# Mutations at the interface of an antibody Fv and a DUF4440 protein

The target is a DUF4440 domain-containing protein from Alphaproteobacteria.

Target sequence: MAFEHHWKTERSFWLDGPEVCESHLAEAACMVFPAPVGILTGTAINESLAEAPRWSEVEFDEESETVSQDTVVLAYRATGQSGDDDPYTAYCSTTYVREGDAWKLLSHQQTPV

Starting Fv: VH: EVQLVQSGAEVKKPGESLKISCKGSGYTSTLYLLGWVRQMPGKGLEWMGDINPQNSITYYSEKFKVQVTISADKSISTAYLQWSSLKASDTAMYYCARFLVILGRPIDYWGQGTLVTVSS VL: DIVMTQTPLSLSVTPGQPASISCRSSQSILPSFFGNNLHWYLQKPGQSPQLLIYEVSKRFEGVPDRFSGSGSGTDFTLKISRVEAEDVGVYYCMQSLGVTVTFGQGTKVEIK

A model of the two together, with the target as the first chain:
């Protein structure tokens, strides 16, 4: 219950388009991916998600939540499925911070399995 | 309109140095790499390496890693391919290539090619 | 490096007939978060290469729908449903998994 909102946002990041990131992305957000993509900041995040294919399904397991004041960290293993392609599996962490009355993604990192 | 315009053909002798260029225009995105692809006469395509012009991070094919230097000047949207000492076996067409960082990193635009001829 | 092997290396086709080109990788071309890492290019005689198909099966802008791509894992295919005179040239598959990039040897398509 306490983290349902954050986990719903996290799933939306995988399944829905860049509109979710526009409404839930902090100004100073960064995303960290393996080379050669590397570290994405600013408008590069929006551009990359606007052009990226969307996952048709995603499963999360090994979920954990860490809370400190106005910060929530989600850690999990994701398995994404897109059509008939082989699945993609990664360990992920995402940091949400409160900005005004909203929770915004400040940091996201993926470590592919 | 995206364009990659390469420097002109070169006729060189073994042992000489060379630096060729590729200038990109018609786009503002930073989600791309600039790279070089060699095609020897009558042969296929060989990826040599690429560079991210925003941060100068460069990756090379193992085959070309010690033979060439790839660099960029982001202020003029230009990438370079450089030899310190050319060999006759460097005679080839050299294509500039723009790699998208996303979409599985395809090459979406190619330069017109720079023919390098190395002979005595 | 991942080795990409194309078959056949040469193909002679009667106009209007189909053509099929196979590309096999030495290891699985698994998806990444930002997409599939297998692409196809055409180099027409005397021209620079041009993108045909990206992410296994997606046609690039302006590419006719007679071109299609399919496959997964280590086995990928480019098909031309009805070959036309403008389709002559050399076709290359390319993998971009990780930081290194490799091309297949190329398949020369000619009209009989």
């Amino acid at each position: 219950m306490a983290f349902e909102h954050h986990w719903k946002t996290e799933r939306s990041f995988w399944l829905d388009g860049p509109e979710v990131c526009e409404s839930h992305l902090a100004e100073a957000a960064c995303m960290v991916f393996p080379a050669p993509v590397g570290i994405l900041t600013g408008t590069a995040i929006n551009e990359s998600l606007a052009e990226a294919p969307r996952w048709s399904e995603v499963e999360f397991d090994e979920e954990s939540e860490t809370v400190s004041q106005d910060t929530v960290v989600l850690a999990y293993r994701a398995t994404g499925q897109s059509g008939d392609d082989d699945p993609y599996t990664a360990y992920c962490s995402t940091t949400y911070v409160r900005e005004g009355d909203a929770w915004k993604l400040l940091s996201h990192q993926q470590t592919p399995v | 309109e995206v364009q990659l315009v390469q420097s002109g053909a070169e006729v060189k002798k073994p042992g000489e140095s060379l630096k060729i260029s590729c200038k990109g225009s018609g786009y503002t995105s930073t989600l791309y790499l600039l790279g070089w692809v060699r095609q020897m006469p009558g042969k296929g395509l060989e990826w040599m390496g690429d560079i991210n012009p925003q941060n100068s991070i460069t990756y090379y094919s193992e085959k070309f890693k010690v033979q060439v230097t790839i660099s960029a000047d982001k202020s003029i949207s230009t990438a370079y391919l450089q030899w310190s000492s050319l060999k006759a076996s460097d005679t080839a067409m050299y294509y500039c290539a723009r790699f998208l960082v996303i979409l599985g990193r395809p090459i979406d635009y190619w330069g017109q090619g720079t023919l390098v001829t190395v002979s005595s | 490096d991942i080795v990409m092997t194309q078959t056949p290396l040469s193909l002679s086709v009667t106009p209007g007939q189909p053509a099929s080109i196979s590309c096999r990788s030495s290891q699985s071309i698994l998806p990444s978060f930002f997409g599939n890492n297998l692409h196809w290019y055409l180099q027409k005689p005397g021209q620079s290469p041009q993108l045909l198909i990206y992410e296994v099966s997606k046609r690039f802008e302006g590419v006719p729908d007679r071109f299609s791509g399919s496959g997964s894992g280590t086995d990928f295919t480019l098909k031309i449903s009805r070959v036309e005179a403008e389709d002559v040239g050399v076709y290359y598959c390319m993998q971009s998994l990780g930081v290194t990039v490799t091309f297949g040897q190329g398949t020369k398509v000619e009209i009989k």

All structures and binding outcomes here are computed predictions, not measurements.

## The heavy and light loops around the target helix

The first trial changes heavy Leu31 to Asn and heavy Ile102 to Tyr (numbering is sequential along each chain). Should these mutations be made, recognition of the target is predicted to deteriorate, so the starting design remains the incumbent, the best so far. Leu31 lies against Glu47 and Ser48 on a target helix, whereas the polar Asn only grazes target Glu51. Tyr102 keeps the packing on target Ser48 and Glu51 and adds a hydrogen bond to Ser48, but heavy Ser29 loses its bond to Glu47. The new bond apparently cannot repay the losses.

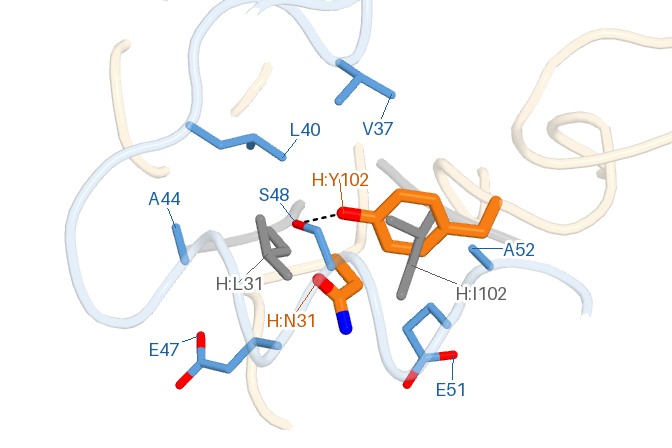
Heavy Leu31 to Asn and Ile102 to Tyr, with old side chains in gray, new ones in orange, and target residues including Glu47, Ser48 and Glu51 in blue. Here and below, any dashes link polar atoms that lie close in one sampled model; the text goes by what most predictions agree on, which may be fewer bonds.

Checked in silico, heavy Leu103 to Lys with light Phe33 to Val looks like a downgrade. Lys103 gains a salt bridge to target Glu51. Light Phe33, however, fills a largely aromatic pocket of target Trp14, Phe33, Leu49, Trp55, Tyr88 and Gln110, where Val reaches only Phe33 and Tyr88. Underfilling this pocket probably costs more than the charge pair returns.

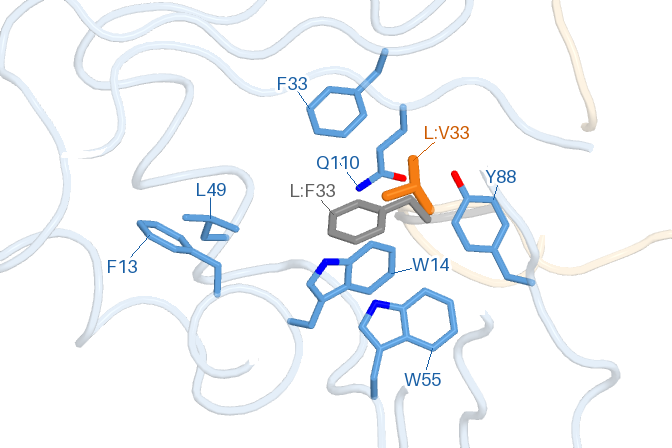
Light Phe33 to Val among target Trp14, Phe33, Trp55 and Tyr88.

Heavy Ser29 to Phe, heavy Thr30 to Gly and light Leu30 to Gly: a large predicted impairment. In the incumbent, Ser29 hydrogen-bonds to target Glu47, Thr30 brushes target Ala44 and Glu47, and light Leu30 rests on target Asp86. The variant cannot be placed reliably, so its contacts are unknown, though Phe has no hydroxyl to donate and glycines tend to loosen loops.

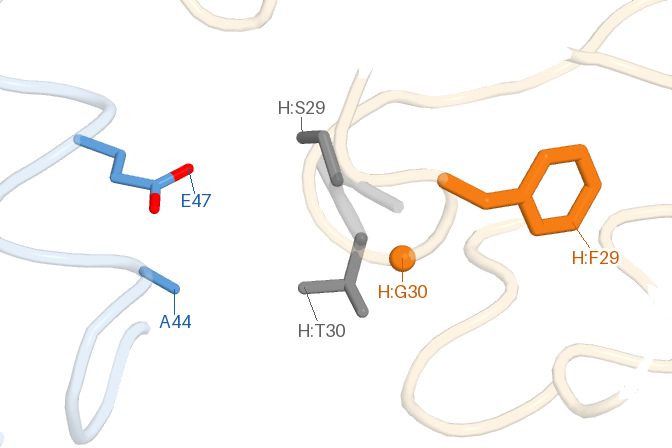
Heavy Ser29 to Phe and Thr30 to Gly beside target Ala44 and Glu47.

With light Phe34 to Arg and light Glu55 to Tyr in place, predicted binding falls sharply. Phe34 sits on a mostly nonpolar patch of target Phe33, Val37, Leu40, Ser48 and Ala52, while Glu55 only skims target Pro53. No dependable complex emerges. Forcing a charge into that patch is the likelier problem, but the trial does not separate the mutations.

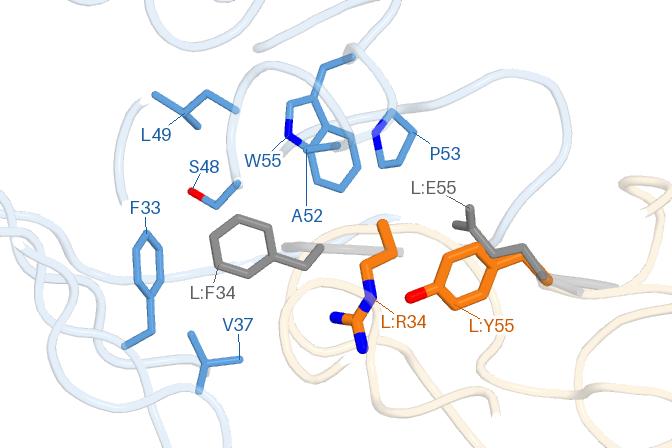
Light Phe34 to Arg and Glu55 to Tyr, laid onto the incumbent's pose, near target Phe33, Val37, Ala52 and Pro53.

## The target's Pro36 loop and aromatic pocket

Should heavy Leu33 to Asn and heavy Leu100 to Pro be made, recognition is expected to deteriorate greatly. Leu33 leans on target Pro36, and Asn finds no lasting contact. Light Val99 picks up Pro36, but heavy Ser29 loses its bond to target Glu47. Position 100 has no steady hold on the target either way, so any harm from Pro is probably indirect, through the shape of CDR-H3.

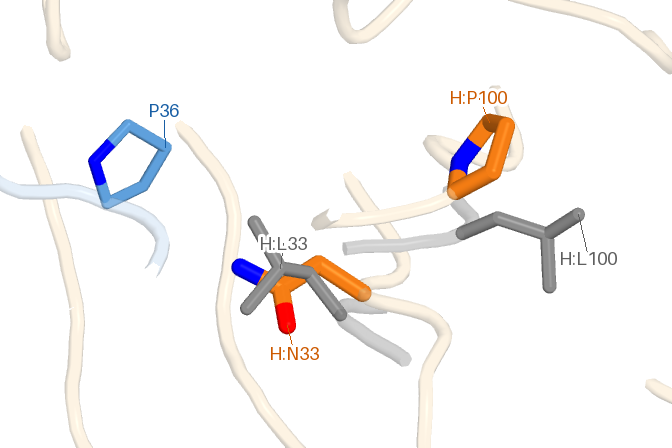
Heavy Leu33 to Asn and Leu100 to Pro, with target Pro36.

In silico, light Phe33 to Ser with light Phe34 to Ile looks like a severe downgrade. The rings that occupy the aromatic pocket and the neighbouring nonpolar patch go together, and the variant has no trustworthy placement. Ser is small and polar, and Ile lacks a broad flat face, so the pair probably covers these surfaces poorly.

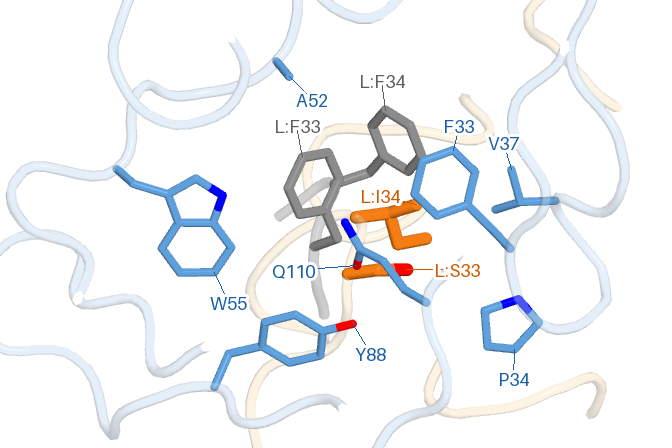
Light Phe33 to Ser and Phe34 to Ile near target Phe33, Val37, Trp55 and Tyr88.

Heavy Val101 to Leu with heavy Ile102 to Val: a predicted improvement. Val101 touches target Val37, and the longer Leu covers Pro36 as well. Val102 meets target Ser48 and Glu51 just as Ile does. The extra nonpolar reach at 101 is a plausible cause, although it is not tested alone. Both mutations carry forward in the new incumbent.

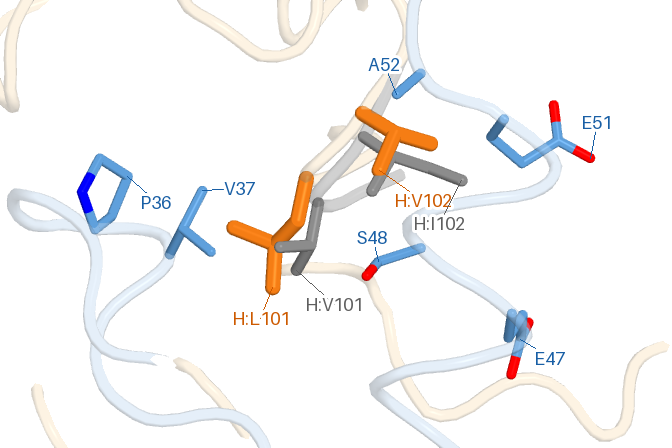
Heavy Val101 to Leu and Ile102 to Val beside target Pro36, Val37, Ser48 and Glu51.

## Light CDR-L1 and the heavy loops

With light Pro31 to Arg and light Gly35 to Ala in place, predicted binding stays about level, and neither is kept. Arg31 exchanges proline's contact with target Asp86 for packing on Trp55 and Tyr88 and a salt bridge to Asp85. Ala35 gives up a faint touch on target Pro53. Elsewhere, heavy Leu103 and light Phe34 gain packing, while heavy Ser29, heavy Leu33 and light Phe33 lose target Glu47, Pro36 and Leu49 respectively. The gains and losses seem to cancel.

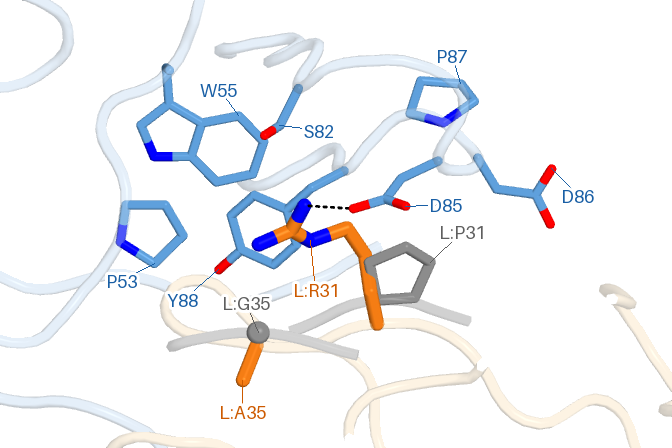
Light Pro31 to Arg and Gly35 to Ala near target Pro53, Trp55, Asp85 and Tyr88.

Should heavy Leu101 to Phe, heavy Arg105 to Lys and light Gly35 to His be made, modelled recognition deteriorates badly. Leu101 and Arg105 both press on target Pro36, and Gly35 lies at the edge of target Pro53. The new rings may crowd these sites, but without a reliable structure for the variant that remains a guess.

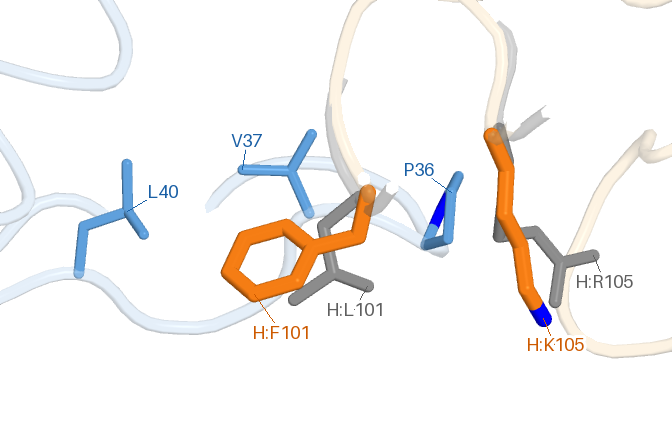
Heavy Leu101 to Phe and Arg105 to Lys beside target Pro36, Val37 and Leu40.

Checked computationally, the combination of heavy Thr30 to Phe, light Gly35 to Val and light Asn36 to His looks like a major downgrade. It replaces the Asn that hydrogen-bonds to target Asp85 and adds bulk near target Glu47 and Pro53. Again, no credible complex shows which change matters. Glycine itself seems dispensable at light 35, since the earlier variant carrying Ala holds level.

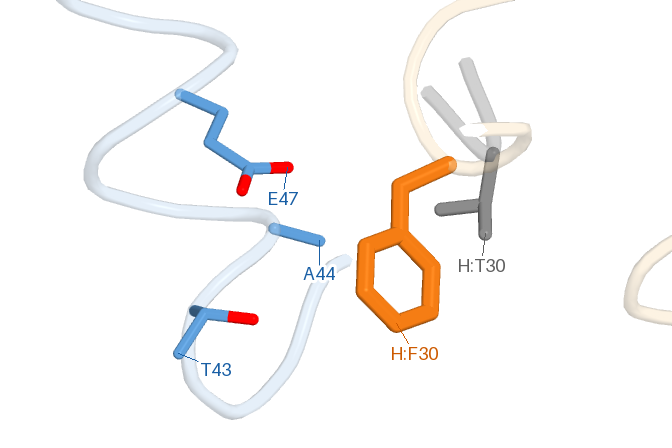
Heavy Thr30 to Phe beside target Thr43, Ala44 and Glu47.

## The target's Glu47 and Glu51

Heavy Leu100 to Asn with heavy Leu103 to Arg: an expected improvement in binding. In the incumbent, Leu100 has no stable target contact and Leu103 only grazes target Glu51. Arg103 lies along Glu51 and Pro53, and Asn100 just reaches Glu51. Light Leu30 and Phe34 also settle onto target Asp86 and Leu40 respectively. A long, positive side chain and a polar neighbour plausibly suit this acidic spot better than leucines do. Both join the incumbent.

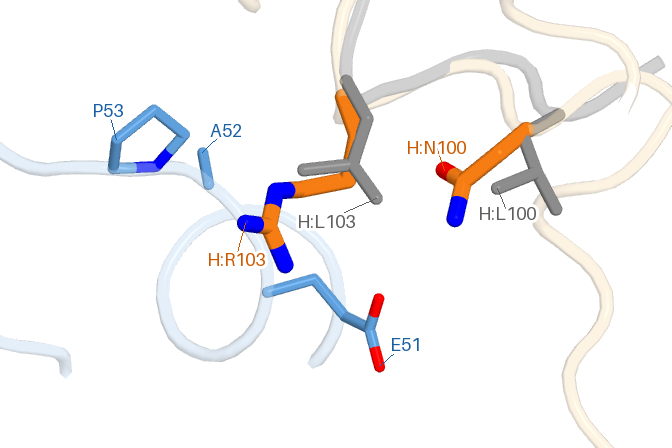
Heavy Leu100 to Asn and Leu103 to Arg near target Glu51, Ala52 and Pro53.

With heavy Leu31 to Val, light Ile29 to Val and light Leu30 to Arg in place, predicted binding rises, and all three carry forward. Heavy Val31 keeps target Glu47 and trades Ser48 for Glu51. Its neighbour, heavy Thr30, now packs against Glu47 and hydrogen-bonds to it through both backbone and side chain, perhaps because the shorter Val lets the loop sit closer. Light 29 still makes no steady contact, light Arg30 leaves target Asp86 to brush Val113, and heavy Leu33 loses target Pro36. Notice that the clearest gain in contact belongs to an unmutated residue.

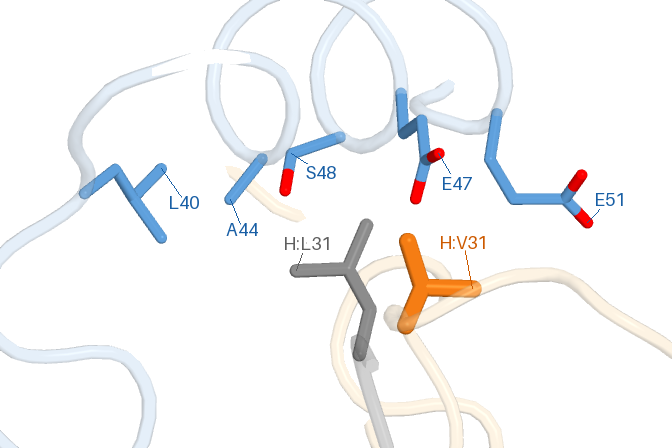
Heavy Leu31 to Val beside target Glu47, Ser48 and Glu51.

## Heavy CDR-H1 and the nonpolar contacts

Should heavy Tyr32 to Val and heavy Leu101 to Gly be made, recognition is predicted to deteriorate steeply. Val32 loses a slight touch on target Glu51. Gly101, with no side chain, abandons target Pro36 and scarcely reaches Val37. Heavy Arg103 also slips from target Pro53, and light Phe34 from Leu40. The result fits a need for nonpolar bulk at 101.

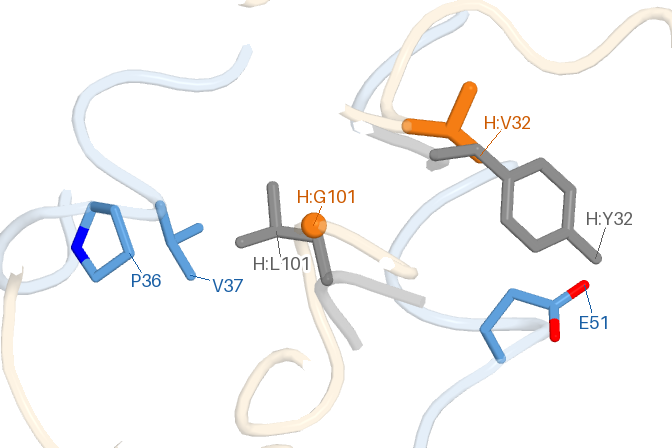
Heavy Tyr32 to Val and Leu101 to Gly, with target Pro36, Val37 and Glu51.

Examined in silico, heavy Ser29 to Phe with heavy Arg105 to Leu looks like a large downgrade. Leu105 still meets target Pro36, and heavy Leu33 regains it. But Phe29 finds no steady partner, and heavy Thr30 loses its bonds and packing with target Glu47. Both variants carrying Phe29 fare badly, which suggests that it disturbs CDR-H1, though neither isolates it.

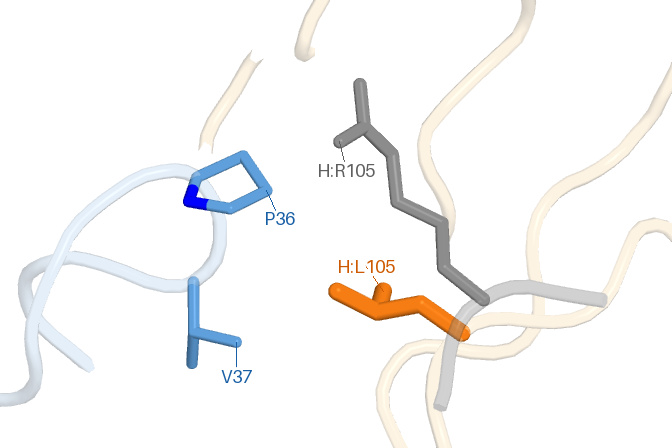
Heavy Arg105 to Leu beside target Pro36 and Val37.

Heavy Tyr32 to Trp, light Arg30 to Gly and light Phe33 to Ile: a severe predicted impairment. Trp32 gains packing on target Glu51, as does light Val99 on Pro36, while Gly30 loses the touch on target Val113. Ile33 keeps target Phe33, Tyr88 and Gln110 but misses Trp14 and Trp55. Heavy Thr30 and Arg103 also lose part of their hold on the target. As with Val, an aliphatic side chain at light 33 seems unable to fill the pocket.

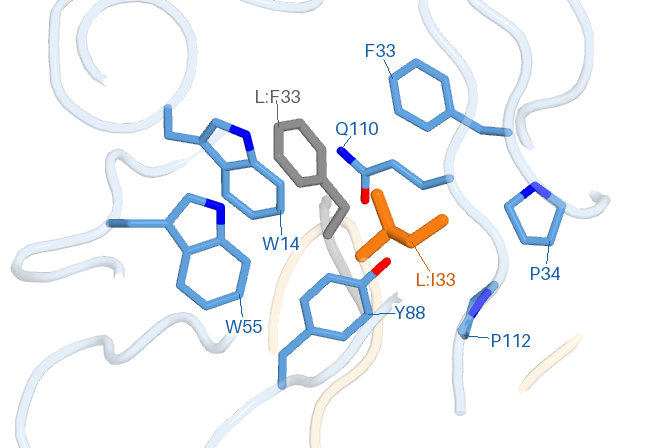
Light Phe33 to Ile among target Trp14, Phe33, Trp55, Tyr88 and Gln110.

## The whole interface

The best design carries heavy Leu31 to Val, Leu100 to Asn, Val101 to Leu, Ile102 to Val and Leu103 to Arg, with light Ile29 to Val and Leu30 to Arg. It is predicted to bind far better than the start, and its interface is modelled with confidence.

Final Fv: VH: EVQLVQSGAEVKKPGESLKISCKGSGYTSTVYLLGWVRQMPGKGLEWMGDINPQNSITYYSEKFKVQVTISADKSISTAYLQWSSLKASDTAMYYCARFNLVRGRPIDYWGQGTLVTVSS VL: DIVMTQTPLSLSVTPGQPASISCRSSQSVRPSFFGNNLHWYLQKPGQSPQLLIYEVSKRFEGVPDRFSGSGSGTDFTLKISRVEAEDVGVYYCMQSLGVTVTFGQGTKVEIK

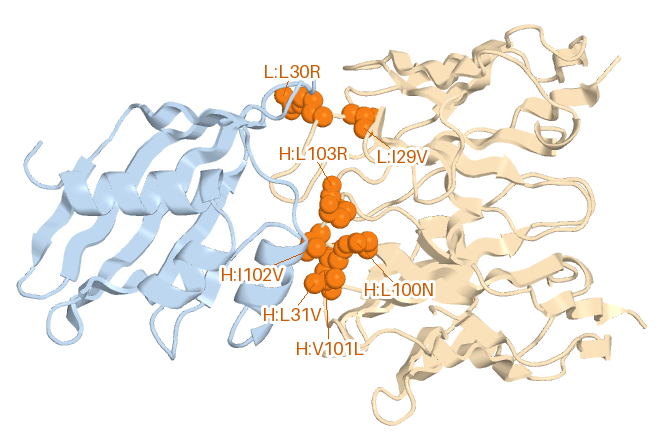
The whole final complex, with the target in pale blue, the binder in pale orange and side chains that differ from the start as orange spheres.

The predictions favor a pair of aromatic anchors on the light chain: Phe33 in the pocket lined by target Trp14, Trp55 and Tyr88, and Phe34 on the patch around target Val37, Leu40 and Ala52. Beside them, light Asn36 hydrogen-bonds to target Asp85, while light Pro31 and the backbone of light Gly73 meet Asp86.

Along target Ala35 to Val37, they favor nonpolar packing, with a medium-sized Leu at heavy 101 supported by heavy Tyr59, heavy Arg105 and light Val99. At the acidic helix, they favor compact valines at heavy 31 and 102 next to hydrogen-bond donors: heavy Thr30 for target Glu47, and heavy Asn100 and Arg103 for target Glu51.

Because the mutations come in groups, the cautions are inferences. The predictions disfavor shrinking or charging the light-chain phenylalanines, Gly or Phe at heavy 101, Pro at heavy 100, and Phe at heavy 29 or 30. They also suggest that a new salt bridge or hydrogen bond is worth little if established contacts are lost along with it.